Q: The target is a DUF7793 domain-containing protein from a Flavobacteriales bacterium.

Target sequence: MDRSILTMAARMMLTDDGRIIEVRFHEGRDLDVPGLMEVQKRRGELTRARCGMLSIFPPGTLSELAVMDVDFFGETNANEQLIALAIVTADDLGEAMSSLYYGYHPQAFPTRIFRDGPEARGWLLEMIARDGV

Starting minibinder: DYREDIIEIIEEIKELLEEFVEELPERDDDDDKDGRIYKAAGEVISKWVEELKAKLDDGDDEDALEFIRSQANFILKLVKMALERLRDRDDDDD

Backbone model:
């Protein structure tokens, strides 16, 4: 019963008693469409339960242009599973790319960008507690 | 001609990006976190323009050029969105 999946773009884990899918993107790789689509598809393999998602990007992470034109969450019906999405960026470029992406692809679930992983996790746990209905 | 269309779109992107850069705050980055993020957004968009130009140099069939044109139009929408947000920030300081 391995709670961890290694993908082309990231290591994915169930954390917090199955309440959060943690996605740690690999250092030194630009993001591309196949890698990000794989992450979204493998989200359903980790759990079928409604949960939070925590995406952690290392410093210097850049995306290819094609990534910005794809609604990965919409194409994988993420609003049926995800309570909230927290994105942890390590630098101004990562924050800018995330702001552009989610500005163009707004999601039905709360989405928020952080610089601090523990703060992001705390926010997710709060959102999950509120969803308990 | 897809190539001519793409070149025109890229030139419009460059003009808007120049406007965006000219309207960025010139103050100390430590005092203006949003200004740093808008500056970084401009750098990201510039990087994507260079990727697109490289694809244009390599693309020679109609399907490839049609895709490149679609990407160029998408970048154009992104830079317009970024510029609008920057201008709205300045108007909302009341």
């Amino acid at each position: 019963m391995d709670r961890s999946i290694l993908t082309m773009a990231a290591r994915m884990m169930l954390t917090d008693d199955g309440r959060i899918i943690e996605v740690r993107f690999h250092e030194g790789r630009d993001l591309d469409v196949p890698g990000l689509m794989e992450v979204q598809k493998r989200r359903g393999e980790l759990t079928r339960a409604r949960c939070g998602m925590l995406s952690i990007f290392p410093p210097g992470t850049l995306s290819e242009l094609a990534v910005m034109d794809v609604d990965f969450f919409g194409e994988t019906n993420a609003n049926e599973q995800l309570i909230a999405l927290a994105i942890v960026t390590a630098d101004d470029l990562g924050e800018a790319m995330s702001s552009l992406y989610y500005g163009y692809h707004p999601q039905a679930f709360p989405t928020r960008i952080f610089r601090d992983g523990p703060e992001a996790r705390g926010w997710l746990l709060e959102m999950i507690a509120r969803d308990g209905v | 001609d897809y190539r001519e269309d793409i070149i025109e779109i890229i030139e419009e992107i460059k003009e808007l990006l120049e406007e965006f850069v000219e309207e960025l705050p010139e103050r100390d980055d430590d005092d203006d976190k949003d200004g740093r993020i808008y500056k970084a957004a401009g750098e990201v968009i510039s990087k994507w323009v260079e990727e697109l130009k490289a694809k244009l140099d390599d693309g020679d069939d109609e399907d490839a050029l049609e895709f490149i044109r679609s990407q160029a139009n998408f970048i154009l929408k992104l830079v317009k969105m970024a510029l609008e947000r920057l201008r709205d920030r300045d108007d909302d300081d009341d």

A: All structures and outcomes here are computed predictions, not measurements.

Q: What does F74Y do? The binder's Phe74, on helix 3, lies against the target's Met68, Asp69 and Tyr104.

A: Predicted affinity is lower, and the variant has no reliable placement on the target. Tyrosine adds only a hydroxyl, so this partly nonpolar site may have trouble accommodating a polar tip on the ring.

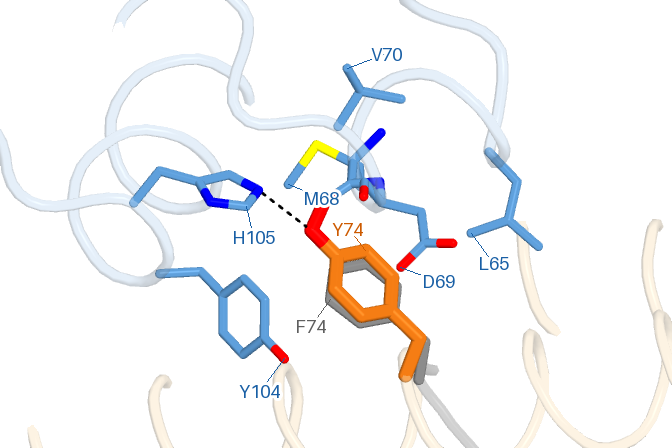
F74Y near the target's Met68, Asp69 and Tyr104, with the old side chain gray, the new one orange and target residues blue. Each close-up shows one of several predicted models, with close polar atoms joined by dashes; only those that persist from model to model count as bonds in the text.

Q: And Q71L? Gln71, also on the binder's helix 3, touches the target's Leu65.

A: Predicted affinity is essentially unchanged, so the parent stays. Leucine still meets Leu65, but the binder shifts. Its Phe67 reaches Leu65, while its Trp48 loses the target's Leu100 and Phe74 loses Asp69. Gains and losses may roughly cancel.

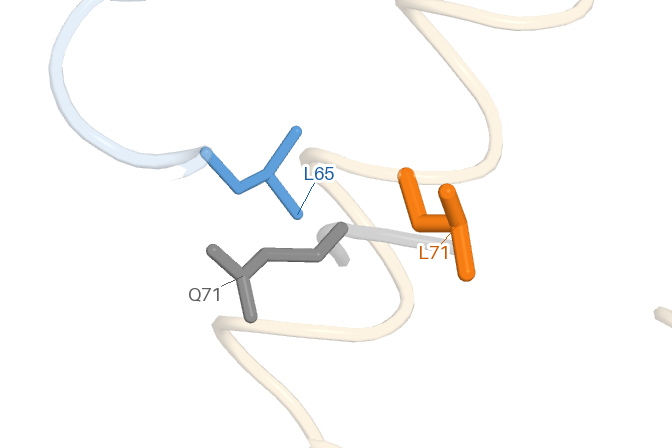
Q71L beside the target's Leu65, with the old binder superimposed on the new pose.

Q: On helix 2, the binder's Ile37 rests against the target's Asp92, Glu95 and Ala96. How does I37R fare?

A: It is expected to hurt. No dependable binding arrangement emerges, despite the acidic neighbors. The site may need isoleucine's compact, nonpolar shape more than an opposite charge.

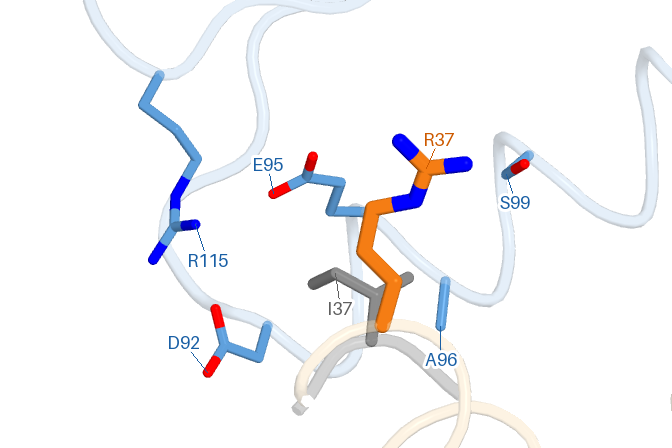
I37R with the target's Asp92, Glu95 and Ala96.

Q: What about Q71M, at the binder glutamine that touches the target's Leu65?

A: This mutation is expected to reduce affinity, and the binder's position becomes uncertain. The contacts offer no explanation, though a more hydrophobic neighbor for Leu65 is evidently not enough.

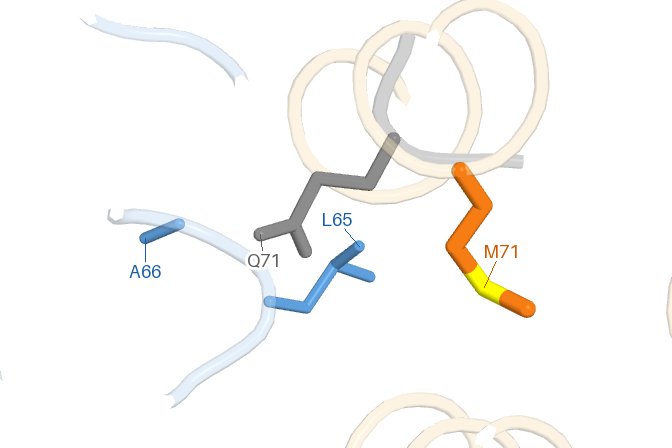
Q71M near the target's Leu65 and Ala66, with the variant superimposed on the parent's pose.

Q: F74P replaces the binder ring that meets the target's Met68, Asp69 and Tyr104. What follows?

A: It is predicted to destabilize the complex severely, leaving no trustworthy pose. Proline removes the aromatic surface and cannot donate a backbone hydrogen bond, so it probably disturbs helix 3 as well.

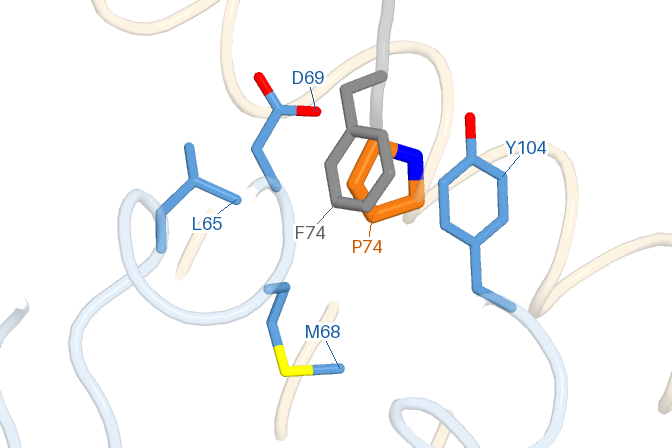
F74P near the target's Met68, Asp69 and Tyr104, with the variant superimposed on the parent's pose.

Q: The binder's Val44, on helix 2, contacts the target's Met97. What happens with V44I?

A: Predicted affinity is much higher, and this variant becomes the parent. Ile44 keeps Met97 and also reaches the target's Leu62, Leu93, Ala96 and Leu100. The extra carbon probably fills a hydrophobic hollow that valine leaves partly empty. The binder's Lys33 also gains a salt bridge to the target's Glu95.

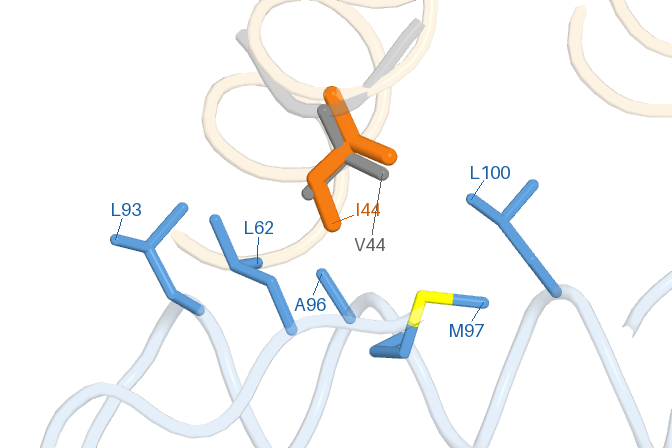
V44I among the target's Leu62, Leu93, Ala96, Met97 and Leu100.

Q: The binder's Arg36, on helix 2, forms a salt bridge with the target's Asp92. What is the effect of R36K?

A: It is predicted to be very harmful. Lys36 only grazes Asp92, and the binder's Lys33 loses its bridge to Glu95. Positive charge alone seems insufficient, perhaps because lysine lacks arginine's reach and broad hydrogen-bonding head.

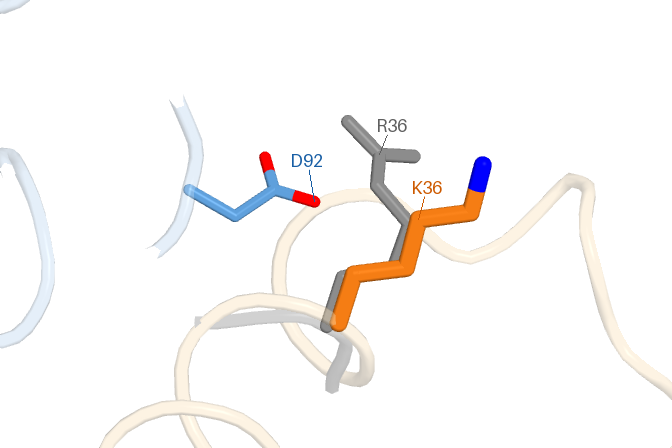
R36K beside the target's Asp92.

Q: How about I37M, where the binder's isoleucine meets the target's Asp92, Glu95 and Ala96?

A: A large drop in affinity is predicted, with no convincing placement of the binder. Methionine is nonpolar too, but it is unbranched and flexible, and may not reproduce isoleucine's fit.

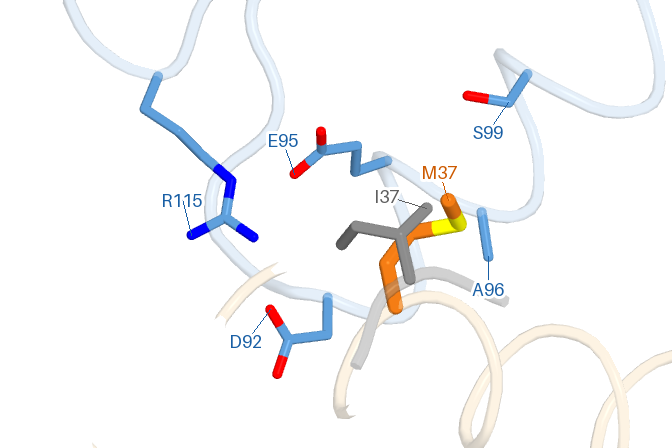
I37M with the target's Asp92, Glu95 and Ala96.

Q: Leu78, on the binder's helix 3, sits against the target's Met68 and Tyr104. What does L78N do?

A: It is expected to reduce affinity. Asn78 only brushes Met68 and Leu100, and the binder's Ala41 and Met81 both lose the target's Leu100. A polar amide is probably a poor partner for this greasy surface.

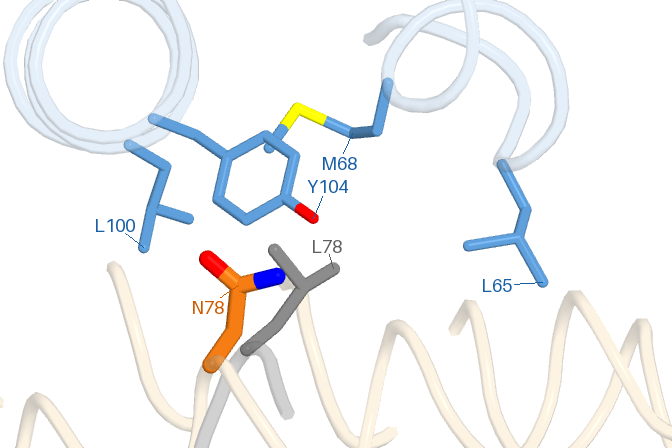
L78N with the target's Met68, Leu100 and Tyr104.

Q: And I75V? The binder's Ile75, on helix 3, touches the target's Leu65.

A: Predicted affinity falls. Valine still meets Leu65, as the binder's Leu52 now does, but its Met81 loses the target's Leu100 and Tyr104, and the Lys33 salt bridge disappears. The shorter side chain may let helix 3 settle differently.

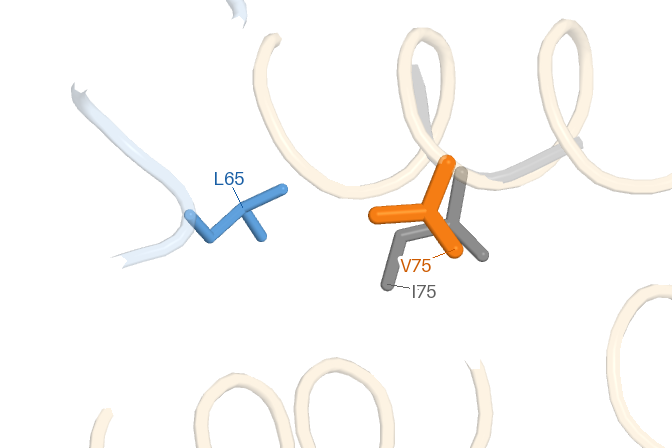
I75V beside the target's Leu65.

Q: The binder's Ala40, on helix 2, lies against the target's Asp92 and Leu93. What comes of A40K?

A: It is expected to hurt badly. Lys40 contacts Leu93 and Ala96 without pairing with Asp92. The binder's Lys33 loses Glu95, Lys47 loses Leu62, and Trp48 loses its hydrogen bond to the target's Ser63 backbone. Losses all along helix 2 suggest that lysine is too bulky for this close approach.

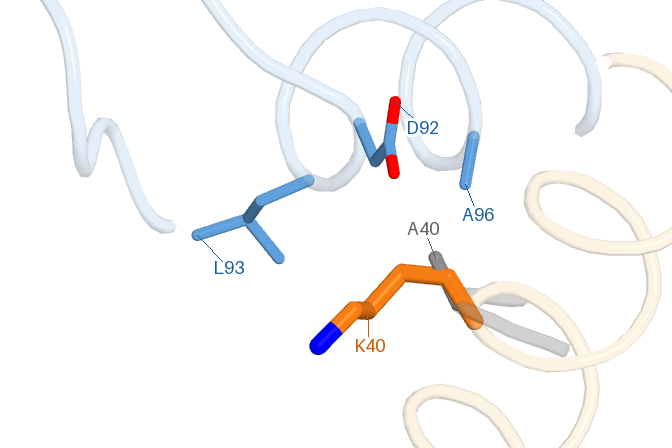
A40K with the target's Asp92, Leu93 and Ala96.

Q: I37V shortens the binder side chain facing the target's Asp92, Glu95 and Ala96. What is the prediction?

A: Affinity is predicted to be much lower. Valine keeps the same partners, and the binder's Arg85 even gains a hydrogen bond to the target's Ser99 backbone. The contacts do not account for the drop, though a smaller side chain may fit less snugly.

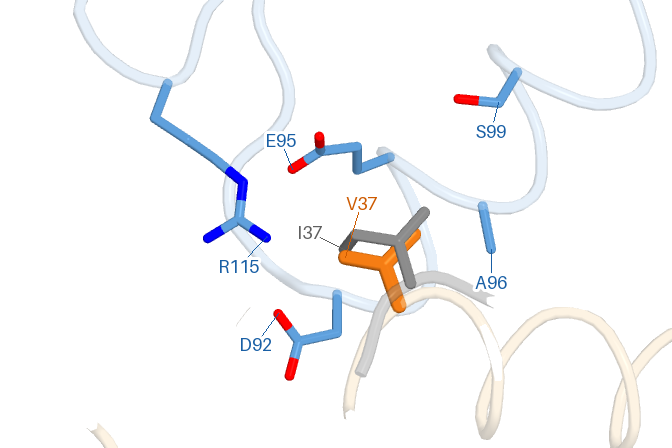
I37V with the target's Asp92, Glu95 and Ala96.

Q: Ala41, on the binder's helix 2, touches the target's Leu100. How does A41T fare?

A: It is predicted to stabilize the complex, and it joins V44I in the parent. Thr41 itself has only slight contact with Ala96 and Leu100, and the binder's Ile44 loses Leu100. The binder's Lys47 gains a salt bridge to the target's Asp30, although its Glu51 also comes near that like charge. The benefit may be indirect, arising from a small adjustment of helix 2.

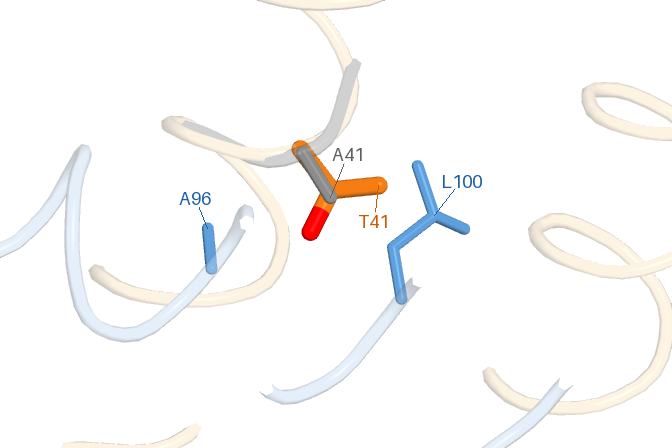
A41T with the target's Ala96 and Leu100.

Q: In this parent, the binder's Phe74 contacts the target's Leu65, Met68, Asp69 and Tyr104. What does F74Y do here?

A: It is expected to reduce affinity sharply. Tyr74 retains Asp69 and Tyr104 but loses Leu65 and Met68. Accommodating the hydroxyl probably draws the ring away from those nonpolar partners, consistent with tyrosine's earlier result.

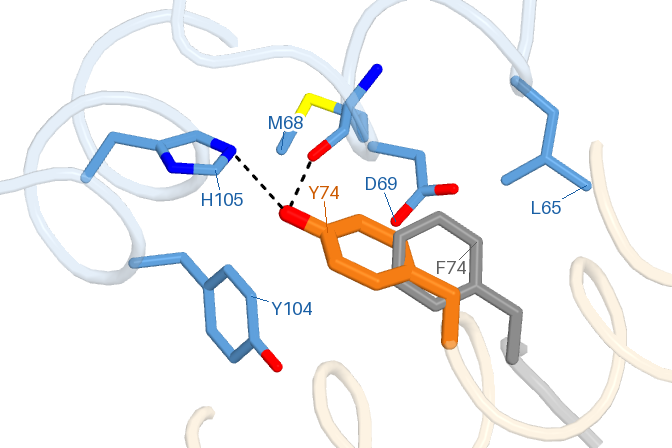
F74Y with the target's Leu65, Met68, Asp69 and Tyr104.

Q: And Q71L in this parent, where the binder's Gln71 still touches the target's Leu65?

A: This time it is predicted to be very harmful. Leu71 keeps Leu65, and the binder's Phe67 and Ser70 join it there, with Ser70 hydrogen bonding to the target's Asp69. However, the binder's Ile37 loses Asp92, Trp48 loses Leu100 and Phe74 loses Asp69. The same losses accompanied the earlier neutral result, so the difference is hard to explain. Possibly the improved parent has more to lose from rearrangement.

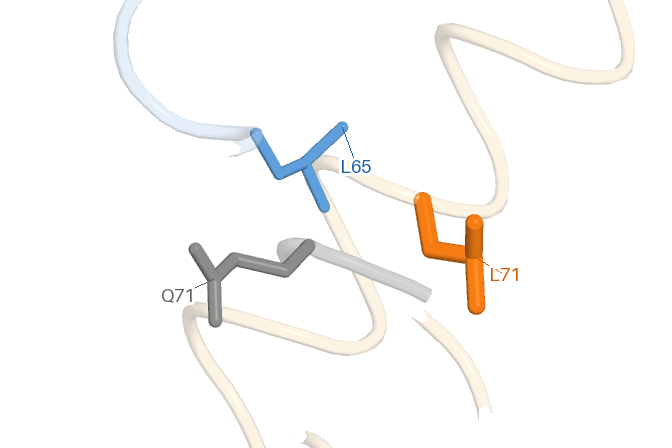
Q71L beside the target's Leu65, with the old binder superimposed on the new pose.

Q: What about R36V? The binder's Arg36 both leans on the target's Asp92 and forms a salt bridge with it.

A: Predicted affinity is lower. Valine touches Asp92 but cannot pair with its charge, and the binder's Ile37 loses Asp92 while Met81 loses Leu100. Together with the lysine result, this suggests that arginine's particular way of engaging Asp92 matters.

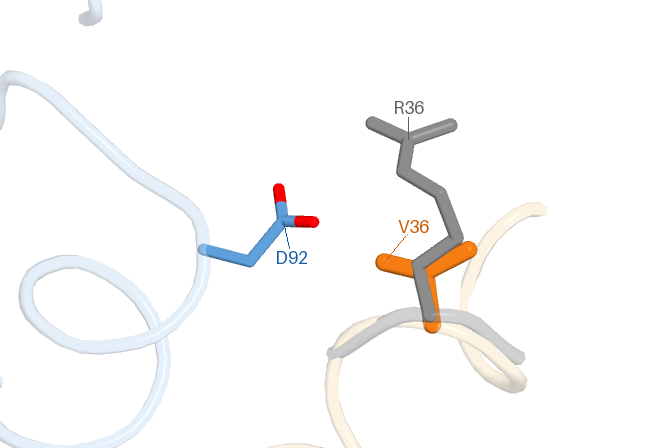
R36V beside the target's Asp92.

Q: I37N puts an amide where the binder's isoleucine meets the target's Asp92, Glu95 and Ala96. What happens?

A: It is predicted to destabilize the complex greatly, and no pose can be assigned with confidence. With arginine, methionine, valine and asparagine all faring worse, the site seems to select for isoleucine's combination of size, branching and nonpolar surface.

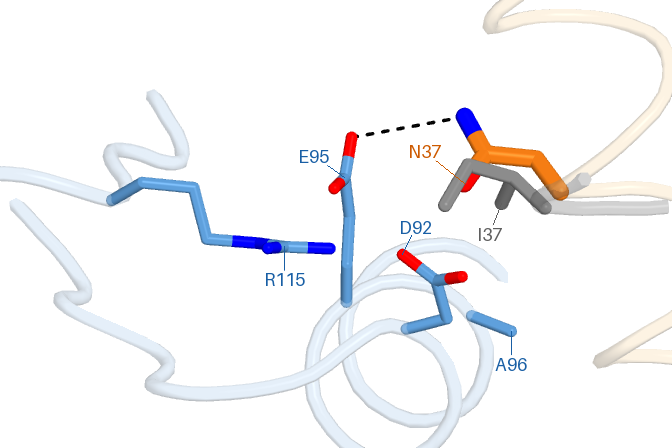
I37N with the target's Asp92, Glu95 and Ala96.

Q: The binder's Met81, on helix 3, lies against the target's Leu100 and Tyr104. What does M81F do?

A: It is expected to enhance affinity greatly, and it is carried forward. Phe81 contacts Leu100, Gly103 and Tyr104, and the binder's Thr41 now rests against Leu100. Glycine's lack of a side chain probably leaves room for a flat, rigid ring to lie along the target helix. That apparently outweighs the loss of the hydrogen bond and contact between the binder's Lys77 and Tyr104.

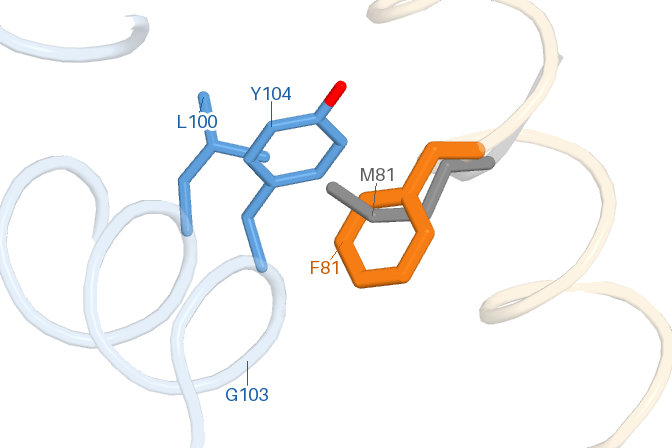
M81F with the target's Leu100, Gly103 and Tyr104.

Q: Which design is best overall?

A: It is V44I+A41T+M81F, with much higher predicted affinity than the starting design and a confidently modelled interface.

Final sequence: DYREDIIEIIEEIKELLEEFVEELPERDDDDDKDGRIYKATGEIISKWVEELKAKLDDGDDEDALEFIRSQANFILKLVKFALERLRDRDDDDD

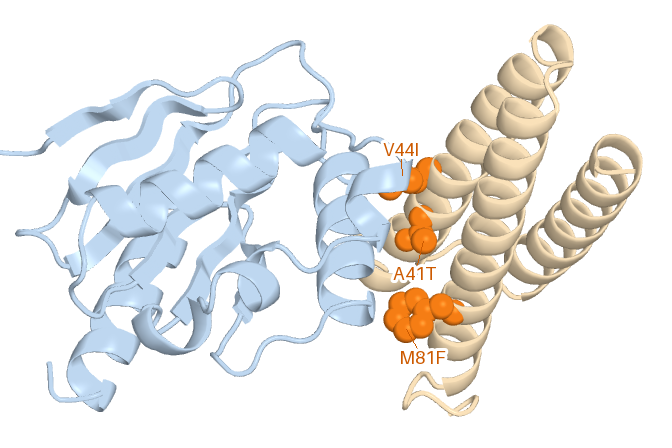
The final complex, with the target pale blue, the binder pale orange and the side chains that differ from the start as orange spheres.

Q: What does this target want from a binder?

A: The predictions favor closely fitted nonpolar side chains on helices 2 and 3, flanked by salt bridges. On the binder's helix 2, they favor isoleucine at 44 for the hollow around the target's Leu62, Leu93, Ala96 and Met97, and isoleucine at 37 against Asp92, Glu95 and Ala96. Small alanine suits position 40, and threonine suits 41. The binder's Trp48, never varied here, spans the target's Leu65, Met68, Met97 and Leu100 and hydrogen bonds to the Ser63 backbone.

On the binder's helix 3, they favor phenylalanine at 74 and leucine at 78 against the target's Met68 and Tyr104, phenylalanine at 81 over Gly103, and Gln71 and Ile75 beside Leu65. Around this core, the binder's Arg36 pairs with the target's Asp92, Lys33 with Glu95 and Lys47 with Asp30, though only the arginine is probed directly.

The predictions argue against polar groups at binder positions 74 and 78, proline at 74, a long charged side chain at 40, and leucine or methionine at 71. They also disfavor shortening Ile37 or Ile75 and swapping Arg36 for lysine or valine, so even conservative mutations deserve caution. The largest predicted gains come from modestly enlarging nonpolar side chains where the target appears to have room.